Researcher: Which surface of the target, a DUF306 domain-containing protein from Flavobacteriales, does this minibinder cover?

Target: MKNLFLSISAALILASCGTMSSPSASKVGKSQPSLANTKWTLADNVKGKIPTLNIEGEKITGNAGCNNYFGTVQLDAATGNFAAGQMGSTRMACDNMNVEQNFMDMMGKANKYVISGNTLELYKDNLLLLKFNKSE

Starting binder: QKFSTLQMYSAIKQFLEEVKKKLPKEEREEEMREFYREMMREVKRQGQDPKNFRQLFKFLMEDFGFEDLADFLDQ

Folding the sequences together gives this model.
């Protein structure tokens, strides 16, 4: 299926720039700074609105690229645990729905977090999924 | 031009969806090997982390139920 292969390769050529350095994955599962009551902006360049992540108590909210989202979160700073749940969003139709769908999917799969200075990383076990810079 | 983890996740997921939908089982492993090699070549050319990409590809293969085809990633 050469057409399938070439189509995907063309999409990769159009990739944006601006990748940030990641903290070491060796901190995954260790004690972390509190994630409670913090605000974050995705470090990746994406088309459209840049996704955000806001934590207040056991609530998680933000923008997923087009729609606003909300849900619950369970956090444990002693082990760096992160678990988002009961996720919902507004239902606008947007050109960048693929960005939003995959951001929300990755958020739902993450189970660990690491904070290094002004960066937040969300992991599935030792696999980095999402990297954020601290918002104001 | 560098691509983000979100873009890699999206591209791999789209590819695996097409494989599952359109390819018979006996053609899947070879197509996955070719796609993986081409993406990995580009990841390395851009100075991106090859280990993170391999783990991401394996993770998404497992998520799609293709774990029995993932042995080539350990090469």
């Amino acid at each position: 299926m050469k057409n399938l292969f070439l189509s995907i390769s063309a999409a990769l050529i159009l990739a944006s720039c601006g990748t940030m350095s990641s903290p070491s994955a060796s901190k995954v599962g260790k004690s972390q700074p509190s994630l409670a009551n913090t605000k974050w902006t995705l470090a990746d360049n994406v088309k459209g609105k840049i996704p955000t992540l806001n934590i207040e108590g056991e609530k998680i909210t933000g923008n997923a690229g087009c729609n606003n989202y909300f849900g619950t979160v369970q956090l444990d700073a002693a082990t760096g645990n992160f678990a988002a749940g009961q996720m919902g969003s507004t239902r606008m139709a947007c050109d960048n729905m693929n960005v939003e769908q995959n951001f929300m999917d990755m958020m739902g799969k993450a189970n660990k977090y690491v904070i290094s200075g002004n960066t937040l990383e969300l992991y599935k076990d030792n696999l980095l999924l999402l990297k954020f810079n601290k918002s104001e | 031009q560098k691509f983000s983890t979100l873009q890699m996740y999206s591209a791999i997921k789209q590819f695996l969806e097409e494989v599952k939908k359109k390819l018979p089982k006996e053609e899947r492993e070879e197509e996955m090997r070719e796609f993986y090699r081409e993406m990995m070549r580009e990841v390395k050319r851009q100075g991106q982390d090859p280990k993170n990409f391999r783990q991401l590809f394996k993770f998404l293969m497992e998520d799609f139920g293709f774990e029995d085809l993932a042995d080539f990633l350990d090469q």

Modeller: Its first and third helices cover a target helix bearing Asn102, Asp105 and Lys109, plus neighbouring strands around Leu127. Its opening loop meets target Asp44, and it also touches the target's N-terminal stretch. All structures and effects on binding here are computed predictions, not measurements. Each mutant is compared with the parent, the best design so far.

Researcher: Does F3W+Q7N+F15L hurt or help binding?

Modeller: It is predicted to hurt. Trp3 trades target Leu12 for Ile13, Ser16 and Cys17, Asn7 hydrogen-bonds to the target's Asn45 backbone, and Leu15 moves from target Ile8 to Leu6. The binder shifts and its Lys13 loses a hydrogen bond to target Asn102, which may outweigh the additions.

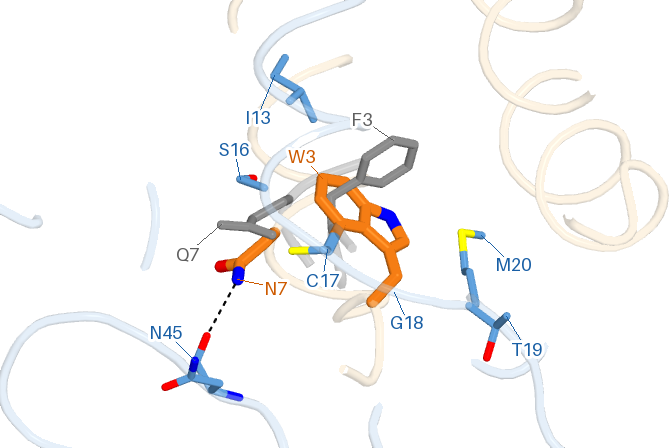
F3W+Q7N near target Ile13, Cys17 and Asn45, with old side chains gray, new ones orange and target residues blue. These views use one predicted model apiece and draw its polar contacts as dashes; only those that persist from model to model count as bonds in the text.

Researcher: Quick check on N52H+F59L: gain, loss, or wash?

Modeller: A predicted gain, making this the parent. In the third helix, Asn52 only grazes the target, whereas His52 hydrogen-bonds to its Leu128 backbone. Leu59 retains phenylalanine's contacts with target Lys109, Lys124 and Leu127, and binder Gln55 settles against Leu127. Histidine's reach may help anchor the strand, though neither mutation is tested alone.

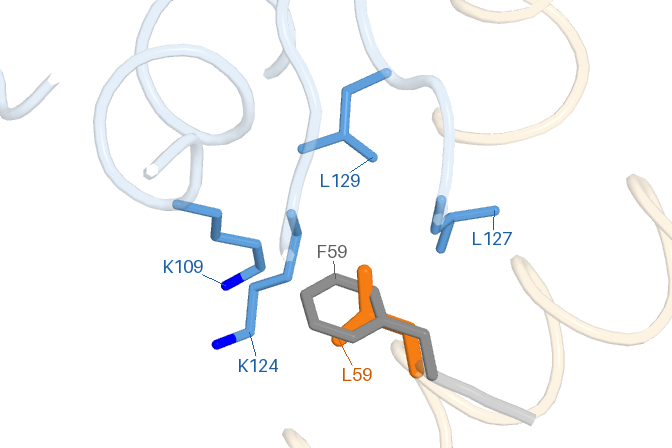
F59L beside target Lys109, Lys124 and Leu127.

Researcher: Could K13E+L56S+L59D weaken the interaction?

Modeller: Yes, it likely weakens it greatly. Ser56 and Asp59 abandon the leucines' packing around target Leu127, and the binder sits differently. Glu13 still hydrogen-bonds to target Asn102 but forfeits the salt bridge to Asp105. Lost hydrophobic cover and reversed charge could both contribute.

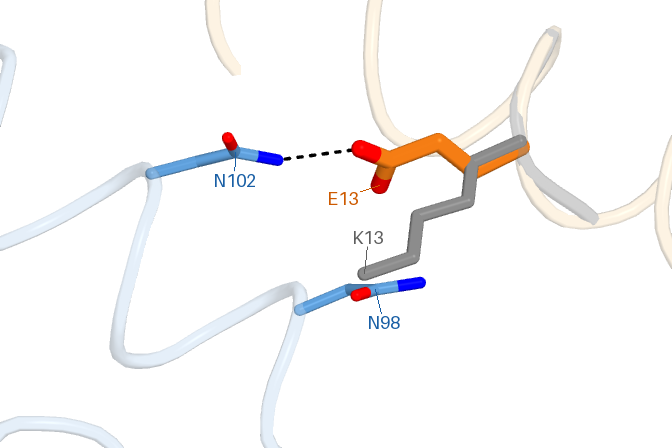
K13E near target Asn98 and Asn102, with the old binder overlaid on the new pose.

Researcher: Does Q1D+K2P undermine what the parent does well?

Modeller: No, it is predicted to keep pace, so the parent stays. Neither original loop residue holds the target steadily. Asp1 adds a backbone hydrogen bond with target Cys17 and Pro2 rests against Gly18, without evident benefit.

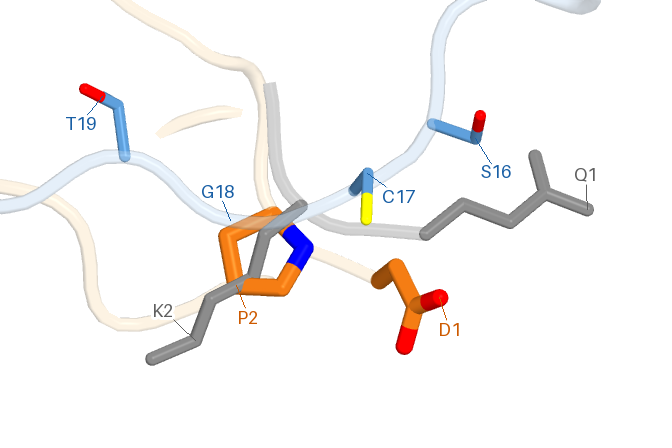
Q1D+K2P near target Cys17 and Gly18, with the binders overlaid.

Researcher: Will K13R+Y36F let the binder engage more strongly?

Modeller: No, about as strongly in the prediction. Arg13 preserves lysine's hydrogen bond to target Asn102 and salt bridge to Asp105, as suits another long, positive side chain. Position 36, in the second helix, has no lasting target contact either way.

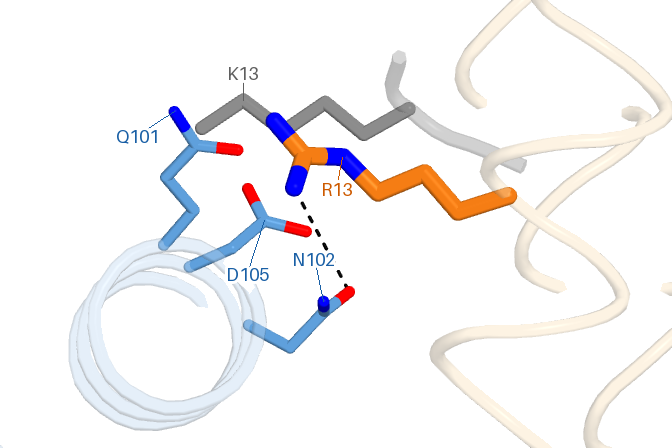
K13R beside target Asn102 and Asp105.

Researcher: Say whether H52V+L56H hurts or helps.

Modeller: It should hurt. Valine's side chain cannot make His52's hydrogen bond to the target's Leu128 backbone. His56 takes that bond over while touching target Leu127 and Leu129, and the shifted binder reaches target Met20. Perhaps the bond is less useful from there, or a polar ring suits that patch less than leucine.

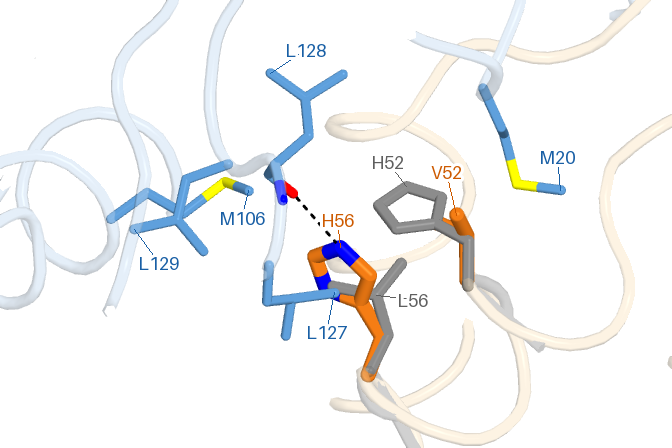
H52V+L56H near target Leu127, Leu128 and Leu129, with the binders overlaid.

Researcher: Is K13Y+L59W+D63W a gain, a loss, or a wash?

Modeller: A large predicted loss. Tyr13 and Trp63 give up the salt bridges to target Asp105 and Lys109 respectively, although Trp63 still leans on Lys109. Trp59 keeps target Lys124 and Leu127 but leaves Lys109. Aromatic bulk seems a poor substitute for paired charges here.

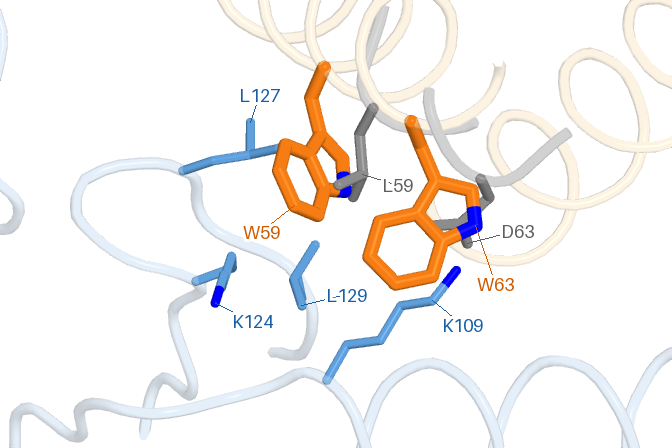
L59W+D63W beside target Lys109, Lys124 and Leu127.

Researcher: Could L6A+K13M loosen the binder's hold?

Modeller: Yes, a sharp weakening is expected. Shortening binder Leu6 removes its packing against target Asn102, though its backbone bond to Asp44 survives. Neutral Met13 makes neither lysine's hydrogen bond nor its salt bridge, and binder Ser10 also releases Asn102. Together these probably loosen the first helix.

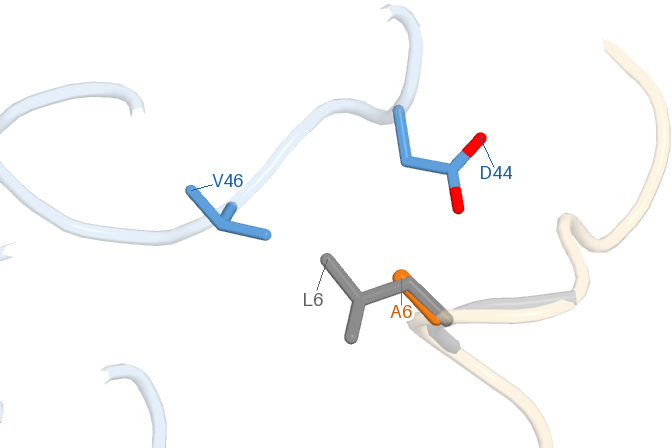
L6A near target Asp44 and Val46, with the binders overlaid.

Researcher: Does K13R+Q55M undercut the parent's strengths?

Modeller: No, it should hold level. Arg13 keeps the salt bridge to target Asp105, here without the Asn102 hydrogen bond. Met55 lies against target Leu127 as glutamine does, so its greasier side chain finds no new partner.

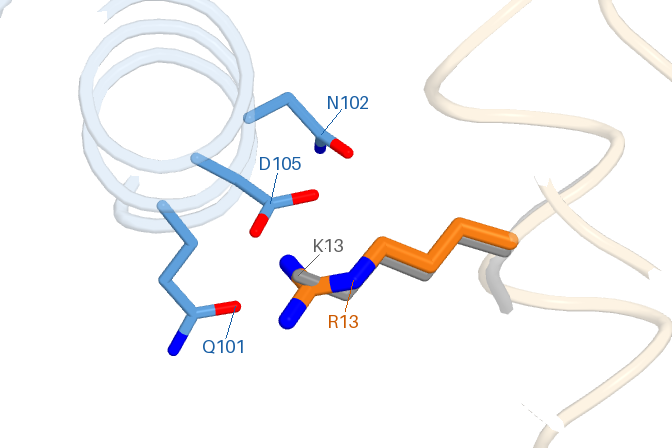
K13R near target Gln101, Asn102 and Asp105.

Researcher: Will L6S+K13Y make the binder grip more strongly?

Modeller: No, less strongly, as modelled. Ser6 exchanges leucine's packing against target Asn102 for an extra hydrogen bond to Asp44, while Tyr13 merely skims Asn102 and Asp105. The added polar contact apparently cannot replace what leucine and lysine supply.

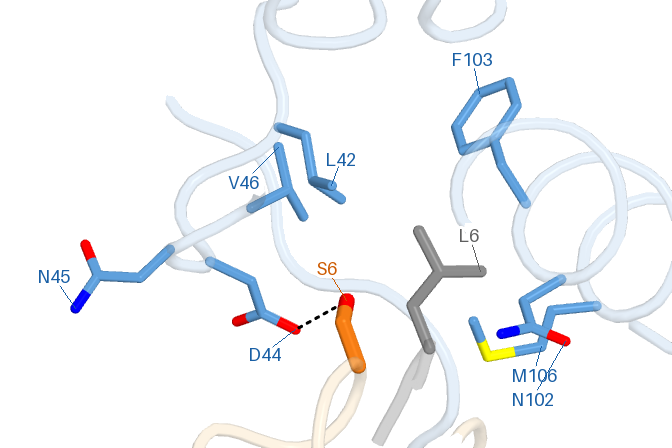
L6S among target Asp44, Asn102 and Phe103.

Researcher: Does Q7S+Y9M+D63A help or hurt?

Modeller: It is predicted to hurt badly. Met9 still touches target Asn102 and Met106 but lacks the tyrosine hydroxyl that bonds to Asp105. Ala63 drops the salt bridge to target Lys109, and Ser7 loses a faint contact with Asn45. The missing polar links are plausible causes, but cannot be separated.

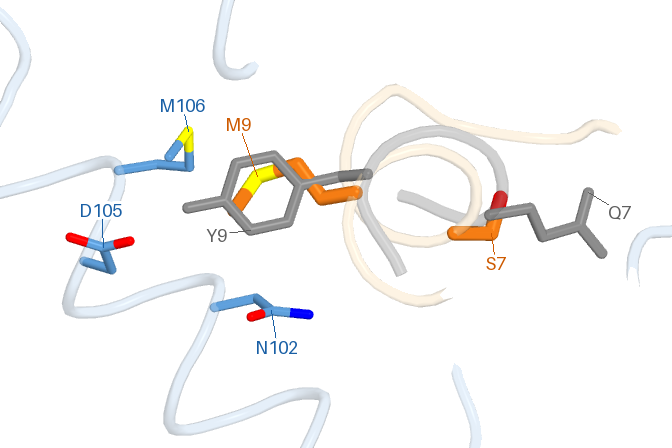
Q7S+Y9M with target Asn102, Asp105 and Met106, and the binders overlaid.

Researcher: Quick check on K2P+S10A+K13R: gain, loss, or wash?

Modeller: A computed gain, and this becomes the parent. Ala10 replaces serine's hydrogen bond to target Asn102 with packing. Arg13 keeps lysine's bonds and also lies along target Asp105, while position 2 stays free. K2P and K13R appear in earlier level mutants, which hints at helix-favoring alanine, but the combination may be what matters.

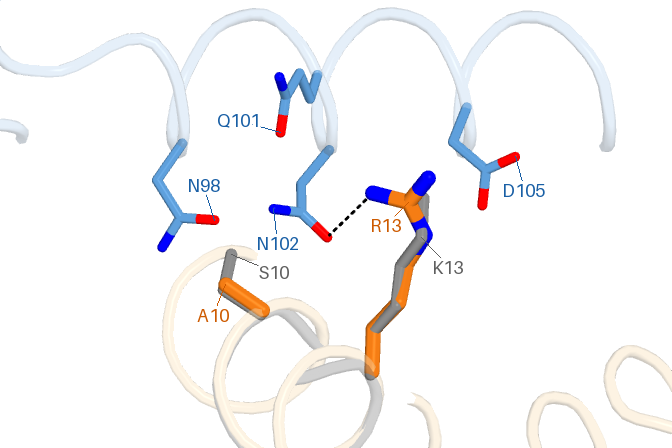
S10A+K13R beside target Asn102 and Asp105, with the binders overlaid.

Researcher: Could F3Y+R13E weaken the interaction?

Modeller: Yes, it likely does. Tyr3 finds target Leu12, but Glu13 loses arginine's bonds to Asn102 and Asp105. An acidic side chain is probably unwelcome opposite that aspartate.

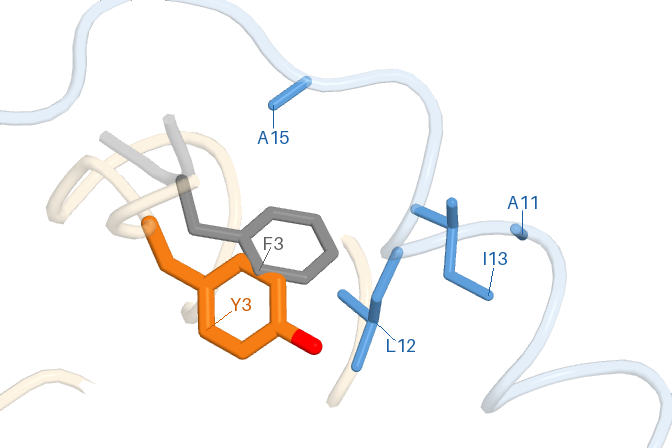
F3Y near target Leu12 and Ile13.

Researcher: Does F3D+E31R undermine what the parent achieves?

Modeller: No, it keeps pace in the prediction. Both positions go from free to engaged: Asp3 pairs its backbone with target Ala43, and Arg31 meets target Phe5. However, Asp3 sits near the like charge of target Asp44, which binder Ser4 releases, so the changes may cancel.

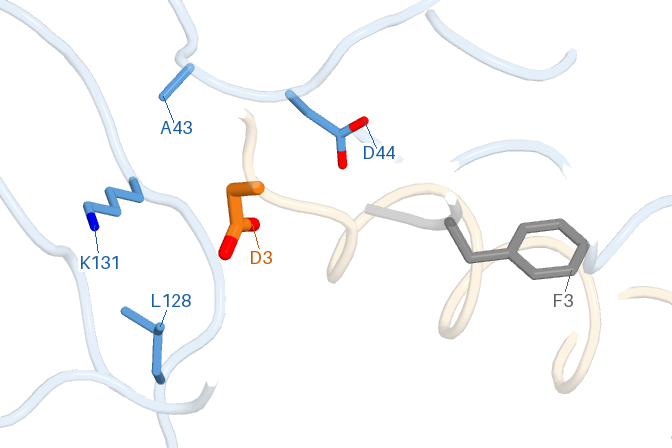
F3D near target Ala43, Asp44 and Lys131, with the binders overlaid.

Researcher: Will A10H+R13Q+Q55W engage the target more strongly?

Modeller: No, far less strongly, by prediction. His10 hydrogen-bonds to target Asn102, but neutral Gln13 loses the Asp105 salt bridge. Trp55 stays on target Leu127 while binder His52 loses its bond to the Leu128 backbone. The bulkier rings may disturb the fit, compounding the lost charge.

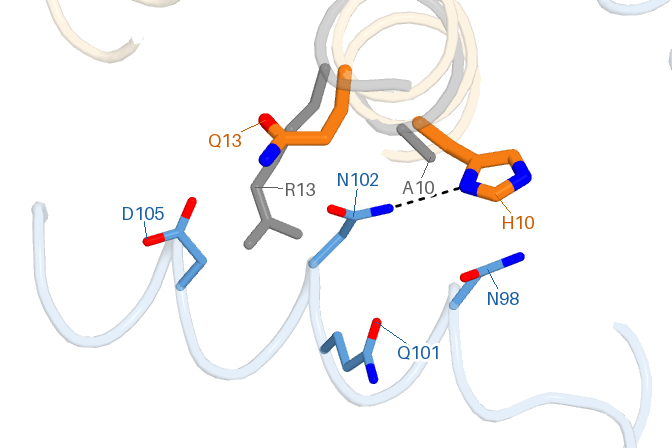
A10H+R13Q near target Asn98, Asn102 and Asp105.

Researcher: Say whether F35M+E38A hurts or helps.

Modeller: Neither, as modelled. In the parent, these second-helix positions have no stable target partner. Met35 reaches target Leu6 and Ser9 and Ala38 remains free, suggesting that this N-terminal contact adds little.

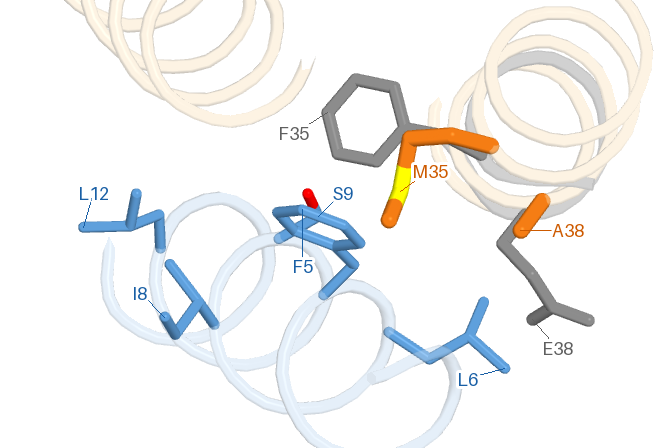
F35M+E38A near target Phe5, Leu6 and Ser9.

Researcher: Which design comes out best overall?

Modeller: The one carrying K2P+S10A+K13R+N52H+F59L. It is predicted to bind far better than the start, with a confidently modelled interface.

Final binder: QPFSTLQMYAAIRQFLEEVKKKLPKEEREEEMREFYREMMREVKRQGQDPKHFRQLFKLLMEDFGFEDLADFLDQ

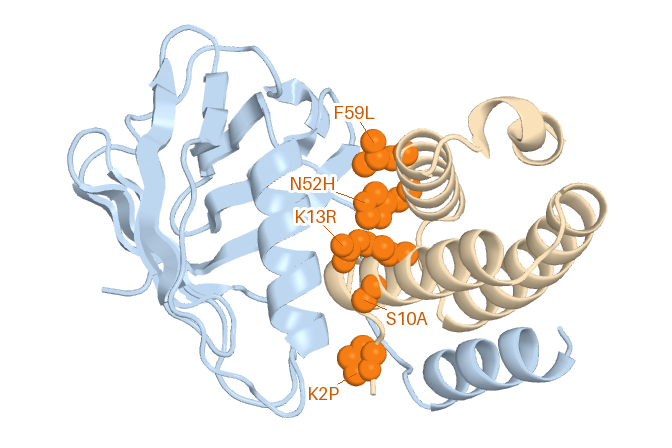
The final complex, with the target pale blue, the binder pale orange and side chains changed from the start as orange spheres.

Researcher: What does this target want from a binder?

Modeller: In the binder's first helix, the predictions favor lysine or arginine at 13, facing target Asp105. Every mutant with anything else there fares worse, though always with other mutations present. They also favor hydrophobic Leu6 by target Phe103, Tyr9 hydrogen-bonding to target Asp105 and Lys109, and small Ala10 against target Asn102.

In the third helix, they favor His52 bonding to the target's Leu128 backbone, leucines at 56 and 59 over target Leu127, and acidic Asp63 opposite target Lys109. Extra contacts with the target's N-terminal stretch bring no evident reward. The predictions argue against trading the salt bridges for aromatic bulk, shrinking binder Leu6, or making the binder's leucine patch polar.